The target is a DUF1999 domain-containing protein.

Target sequence: MTDSTPAAAYRLLLPDDYAALAELDLAAQHELDPGFGGLPEREREGRLSTSLGALKFYERTDHSFVAVRDGAVAGMVLAQSVWQGDKPIVLVRTLLTDPALPEALRAEVYSGLLRALFKSAYDTAVYEVHFVPHRRWPLAADLGDVRRLGDYGVRYLGSREETALPG

Starting minibinder sequence: MSEFDELMKRLRELFEEMEEDDEPDEFFVLQVENMIPRFEYAAKEIDEGDPERWNALLNRVRKLIKDVEDYINSEEFRRRRRRRR

This is the structural model for those sequences.
């Protein structure tokens, strides 16, 4: 079979990653929505989380990680702490794996990114991480139970090029 | 003064310098401003006797310090300071 290919390494993202992360984000959006390329530009931009400004923000904070496997980006998690009243929590903005990887490796990367994130949160005294669990990849058992609180949704409210808010 | 206190003092000094910019990276300024109380909160919650977590916190402060130093030392920032003077 294969020789011993190293497992993915997980680390905070770096500016040298930016181009590869933008490519991963775009590939993932096309996987999630085959019609993505036909959407209005502002909606496409809103679905992407890897503008230069966004990547600088996540690189400059805690809690965002890149999975690197065999010298290439295999996935990313973009997350930030926010105040929930008087305590911090971590909100995950984006959690993606490379669509070109076999499903078993994608599941491994998914859990590895969350493992790095959970440690990062814990190490900075954040004890809740809020994320949308992936529909196909179960979380590795060592990461504990995830309480499902409901569905996640997004509503695009338009732009000046489209319409004012509905109704 | 603990090493955390020294690092936070350095970070606050750098933040003051970055705020002197007439045309700052407004999102980065806001980001640094918001991170300071997060580090202070974490330092109250983490026992110095837990060296793994404590050192992880110190390293995150050091990383933000490095990021602000890189910003202040950038060619664009230095050009703006020369114009102001």
């Amino acid at each position: 079979m294969t020789d011993s290919t190293p497992a993915a390494a997980y680390r905070l993202l770096l500016p040298d990653d930016y181009a590869a992360l933008a490519e991963l984000d775009l590939a993932a959006q096309h996987e999630l929505d085959p019609g993505f390329g036909g959407l209005p530009e502002r909606e496409r931009e809103g679905r992407l989380s890897t503008s230069l400004g966004a990547l600088k923000f996540y690189e400059r904070t805690d809690h965002s990680f890149v999975a690197v496997r065999d010298g290439a980006v295999a996935g990313m998690v973009l997350a930030q702490s926010v105040w929930q009243g008087d305590k911090p929590i971590v909100l995950v903005r984006t959690l993606l794996t490379d669509p070109a990887l076999p499903e078993a490796l994608r599941a491994e990367v998914y859990s590895g990114l969350l493992r790095a994130l959970f440690k990062s949160a814990y190490d900075t005294a954040v004890y809740e991480v809020h994320f949308v669990p992936h529909r196909r990849w179960p979380l590795a058992a060592d990461l504990g139970d995830v309480r499902r609180l409901g569905d996640y949704g997004v509503r695009y409210l338009g732009s000046r090029e489209e319409t004012a808010l509905p109704g | 003064m603990s090493e955390f206190d020294e690092l936070m003092k350095r970070l606050r000094e750098l933040f003051e310098e970055m705020e002197e910019d007439d045309e700052p990276d407004e999102f980065f300024v806001l980001q640094v401003e918001n991170m300071i109380p997060r580090f202070e909160y974490a330092a109250k919650e983490i026992d110095e006797g837990d060296p793994e977590r404590w050192n992880a916190l110190l390293n995150r402060v050091r990383k933000l310090i490095k990021d602000v130093e890189d910003y202040i030392n950038s060619e664009e920032f230095r050009r703006r300071r020369r114009r102001r003077r």

All structures and binding effects here are computed predictions that experiments would have to confirm.

## Design 1: Y41I

Y41, in the binder's helix 2, rests against target W83 and P88. The Y41I mutant is predicted to bind far less avidly than the starting design, so tyrosine stays. The mutant cannot be placed reliably on the target, which leaves its contacts unknown. A short, branched side chain probably cannot replace the broad ring that tyrosine offers to tryptophan and proline.

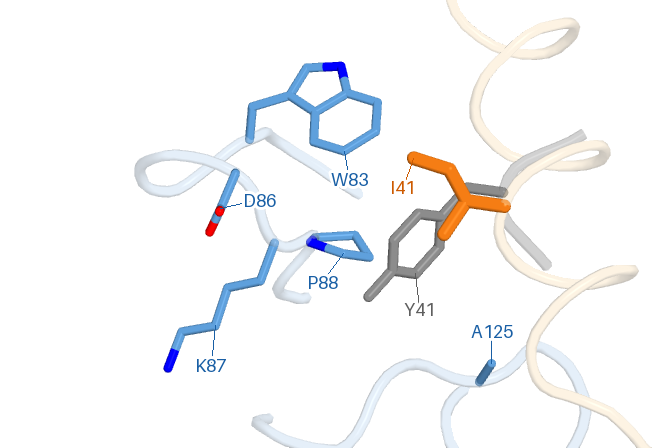
Y41I, with the old side chain in gray, the new one in orange, and target W83, D86, K87, P88 and A125 in blue. Here and below, any dashes link polar atoms that lie close in one sampled model; only those that persist from model to model count as bonds in the text.

## Design 2: F28L

F28, also in helix 2, lies against target R60. After F28L, the binder is expected to lose affinity relative to the starting design, and the mutation is dropped. Leucine still touches that arginine, while binder R38 stops packing against target S81. An aromatic face can attract a positive side chain through a cation–π interaction, which may be what leucine lacks.

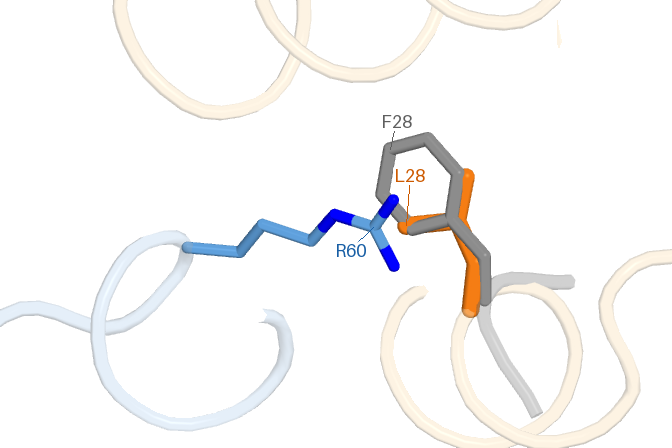
F28L beside target R60.

## Design 3: Q31N

Q31 in helix 2 hydrogen bonds to the backbone of target F57 and packs against target F57 and R60. The predicted effect of Q31N on binding is strongly unfavorable, so the starting design remains the best so far. Asparagine bonds to the backbone of target R60 and touches target T61 instead. It keeps the amide but is one carbon shorter, apparently too short to reach F57.

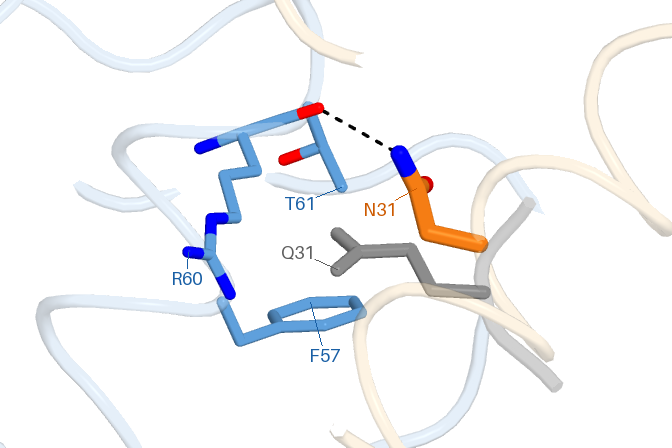
Q31N with target F57, R60 and T61.

## Design 4: F39Y

F39 in helix 2 only grazes D62, in a target loop. The F39Y mutant is predicted to bind more avidly than the starting design and becomes the best design so far. Tyrosine packs against D62 and hydrogen bonds to it. The added hydroxyl gives the carboxylate a donor while preserving the ring, which likely outweighs some packing lost by binder R38 and R60.

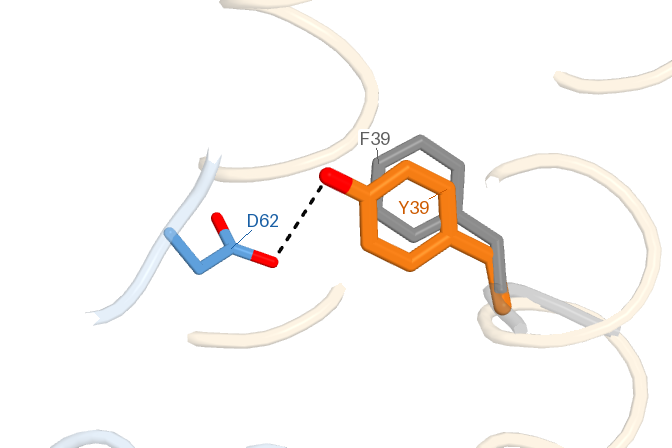
F39Y beside target D62.

## Design 5: M35R

M35 in helix 2 leans on target T61. After M35R, the binder shows a computed loss in affinity relative to the F39Y design, and methionine is kept. Arginine forms a salt bridge with target D62 and bonds to the backbone of target R60, but the T61 packing goes, as does the bond from binder K63 to the backbone of target E59. The new polar contacts may not repay those losses, especially as D62 already pairs with binder R60.

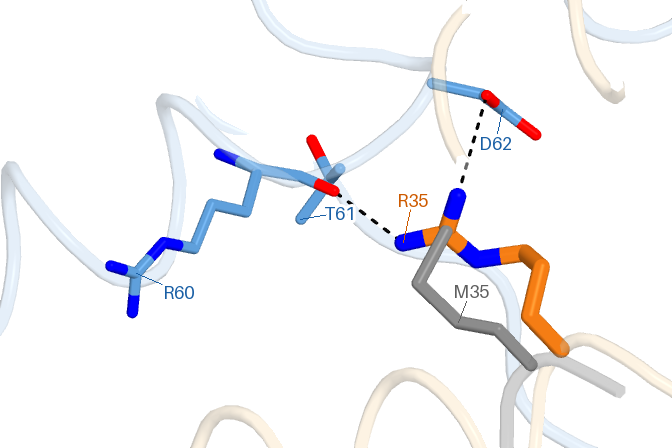
M35R with target R60, T61 and D62.

## Design 6: R60T

The binder's own R60, in helix 3, forms a salt bridge with target D62 and a hydrogen bond with target S120. For R60T, the binding prediction is unfavorable against the best design so far, so arginine stays. Threonine still touches D62 and hydrogen bonds to it, but the salt bridge and S120 bond disappear, and binder Y39 loses its bond to D62. Charge and reach both seem to matter here.

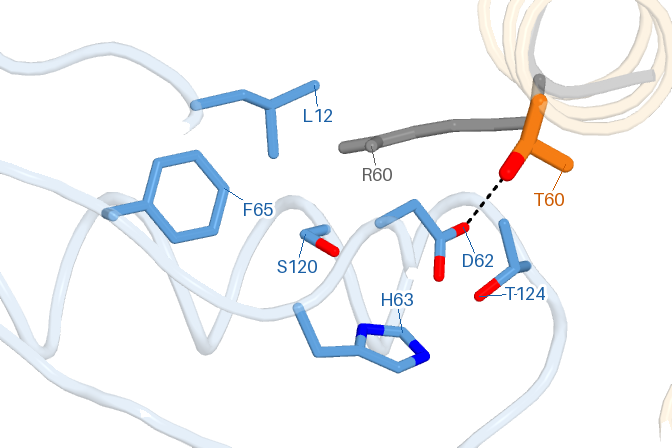
Binder R60T with target residues including D62, S120 and T124.

## Design 7: N73K

Binder N73, in helix 3, has no lasting contact with the target. The N73K mutant is expected to bind about as well as the best design so far, and the mutation is not carried forward. Lysine finds no steady partner either, which probably explains why the added charge matters so little.

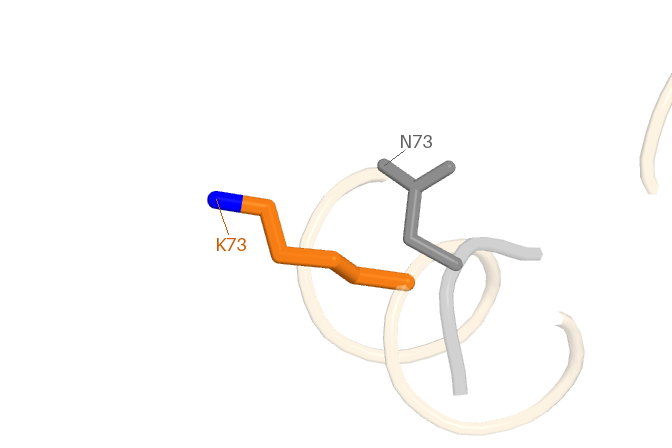
N73K, with no target residue near enough to draw.

## Design 8: R53K

R53 in helix 3 packs against target Y122 and D123 and hydrogen bonds to the Y122 backbone and to target Y127. After R53K, modelled affinity falls below that of the best design so far, and arginine is retained. Lysine preserves the charge and the packing but loses the hydrogen bonds, while binder I46 parts from target A125. This suggests that the site needs arginine's spread of donors as well as a positive charge.

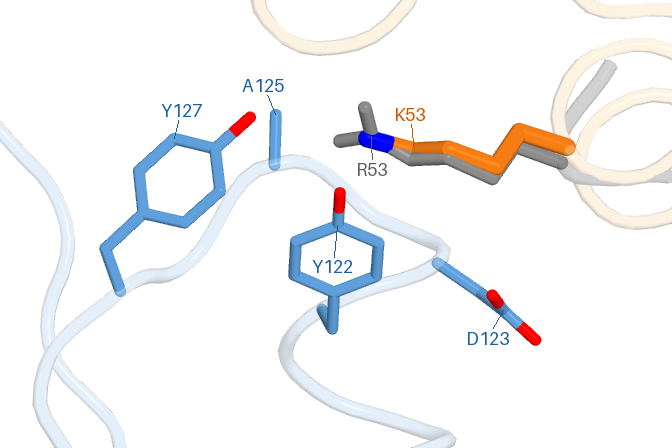
R53K with target Y122, D123, A125 and Y127.

## Design 9: D67W

D67 in helix 3 holds its negative charge close to that of target E59. The predicted effect of D67W on binding is roughly neutral, leaving the best design so far unchanged. Tryptophan removes the like-charge pairing and packs against target E59 and R60, and binder Q31 gains a bond to that arginine. However, binder D25 loses its salt bridge to target R60, and binder R60 loses its bond to target S120. The gains and losses plausibly cancel.

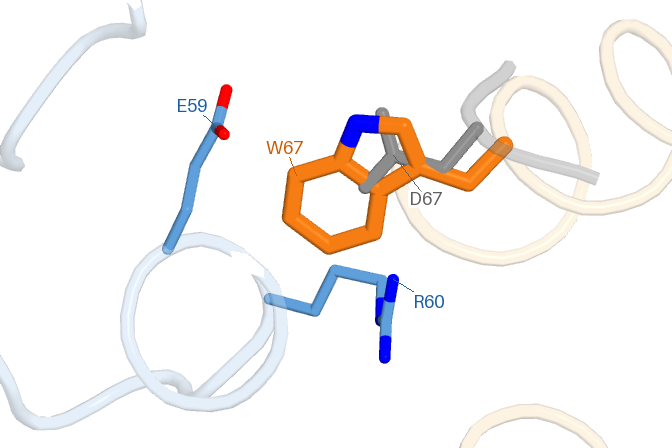
D67W with target E59 and R60.

## Design 10: L64Q

L64 in helix 3 makes only glancing contact with target R60. The L64Q mutant is predicted to bind far less avidly than the best design so far and is set aside. Glutamine's contact is just as slight, so direct interactions do not explain the drop. Elsewhere, binder Y39 loses its bond to target D62, and binder I46 leaves target A125. Leucine may support the binder's helix packing in a way that a polar residue cannot.

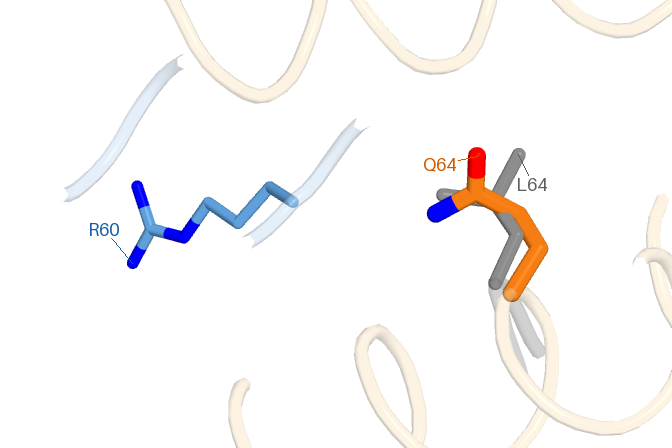
L64Q near target R60.

## Design 11: A42T, R53M and D67Q

A42 in helix 2 sits against target T124. In helix 3, R53 bonds to target Y122 and Y127, and D67 lies near target E59. After A42T, R53M and D67Q together, the binder shows a large predicted loss in affinity relative to the best design so far, and none is kept.

Threonine adds a bond to the T124 backbone, glutamine touches target R60, and methionine retains Y122 packing without arginine's hydrogen bonds. Losing those bonds would fit the R53K result, but the three effects cannot be separated.

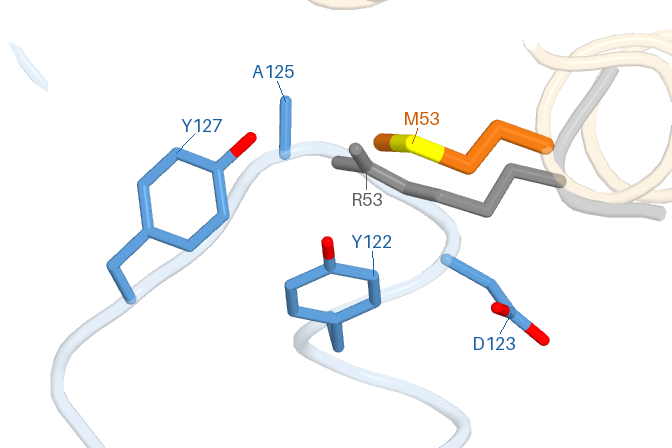
R53M, one of the three mutations, with target Y122, D123, A125 and Y127.

## Design 12: R60Y

R60Y replaces the helix 3 arginine that engages target D62 and S120. The computed effect on binding is strongly unfavorable compared with the best design so far, so arginine again stays. Tyrosine bonds to target H63 and T124 and packs against target S81, W83, T124 and V126. Like threonine, it gives up the D62 salt bridge, and its new contacts apparently cannot compensate.

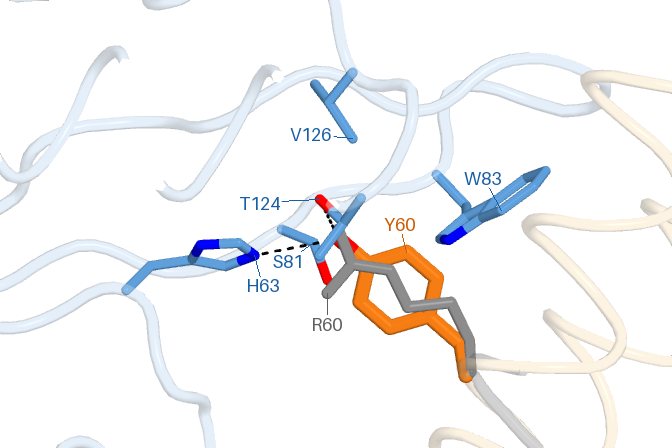
Binder R60Y, with the old binder overlaid on the new pose, beside target H63, S81, W83, T124 and V126.

## Design 13: D67F

D67F replaces the helix 3 aspartate that lies near target E59. This mutant is predicted to bind more avidly than the best design so far, so D67F is carried forward with F39Y. Like tryptophan, phenylalanine packs against target E59 and R60, with binder Q31 gaining a bond and binder D25 losing its salt bridge. This time, binder R60 keeps its bond to target S120 and also packs against it. The smaller ring may relieve the repulsion with less disturbance to its neighbors.

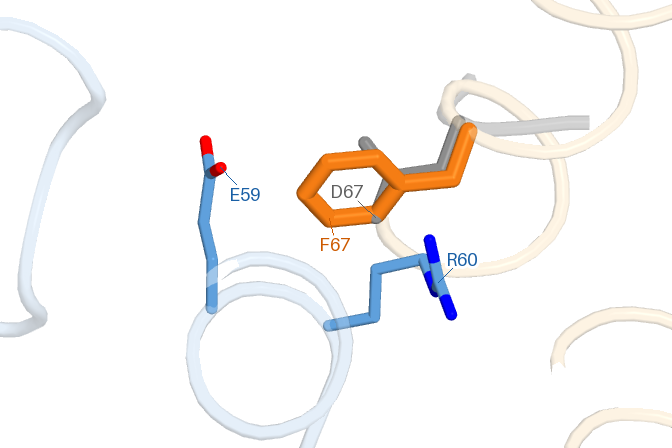
D67F with target E59 and R60.

## Design 14: E26D

Binder E26, in helix 2, makes no persistent contact with the target. After E26D, predicted affinity is about level with the best design so far, and glutamate stays. Aspartate keeps the charge and likewise finds no partner, so the interface probably changes little.

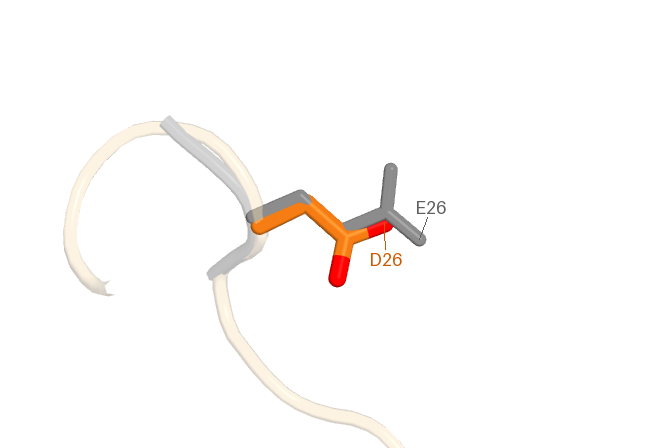
E26D, with no target residue close enough to show.

## Design 15: N34D, K63R and L64F

In the best design so far, N34 in helix 2 and L64 in helix 3 have no stable target contact, while K63 in helix 3 bonds to the backbone of target E59. Together, N34D, K63R and L64F have a favorable predicted effect on binding relative to that design, and all three are kept.

Binder R63 bonds to the backbones of target E59 and T61 and packs against target L12. Binder D34 brushes target S81 and W83, and binder F64 grazes target R60. The salt bridge from binder E52 to target K119 is lost, as is the bond from binder R60 to target S120. Arginine's wider bonding may help, and phenylalanine keeps position 64 hydrophobic, but no mutation can be credited alone.

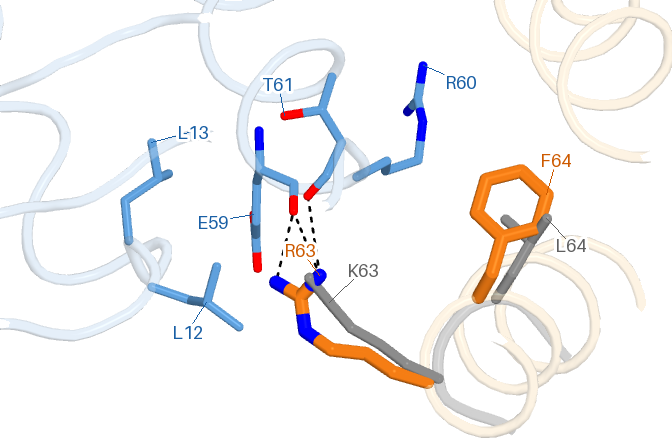
K63R and L64F with target L12, L13, E59, R60 and T61.

## What this target wants from a binder

The best design overall carries N34D, F39Y, K63R, L64F and D67F. It is predicted to bind far better than the starting design, with a confidently modelled interface.

Final sequence: MSEFDELMKRLRELFEEMEEDDEPDEFFVLQVEDMIPRYEYAAKEIDEGDPERWNALLNRVRRFIKFVEDYINSEEFRRRRRRRR

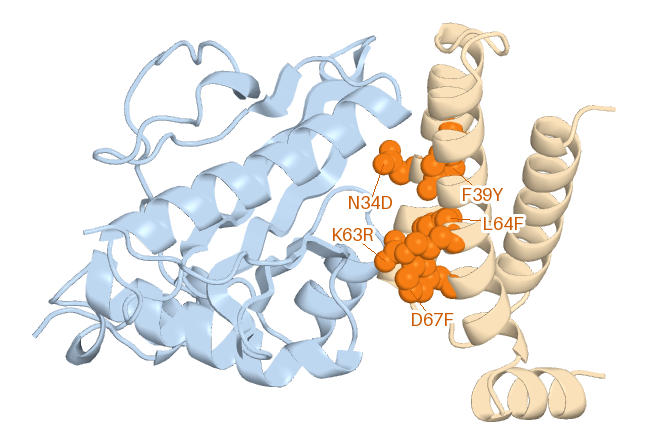
The final complex, with the target in pale blue, the binder in pale orange and the mutated side chains as orange spheres.

Binder helices 2 and 3 carry the interface. The predictions favor aromatic rings at binder position 41, against target W83 and P88, and at 28, against target R60. At 67, beside target E59 and R60, they prefer phenylalanine to aspartate or tryptophan. Position 64 appears to need a hydrophobic side chain despite scarcely meeting the target.

For polar contacts, they favor glutamine at binder position 31 to reach the target F57 backbone, tyrosine at 39 and arginine at 60 to engage target D62, and arginine at 53 for target Y122 and Y127. Arginine at 63 is supported only in combination, and binder R38, which meets the target strand from S81 to W83, is never varied.

The predictions argue against shortening binder Q31, trading the rings at 28 or 41 for aliphatic side chains, replacing the arginines at 53 or 60, putting arginine at 35, or making position 64 polar.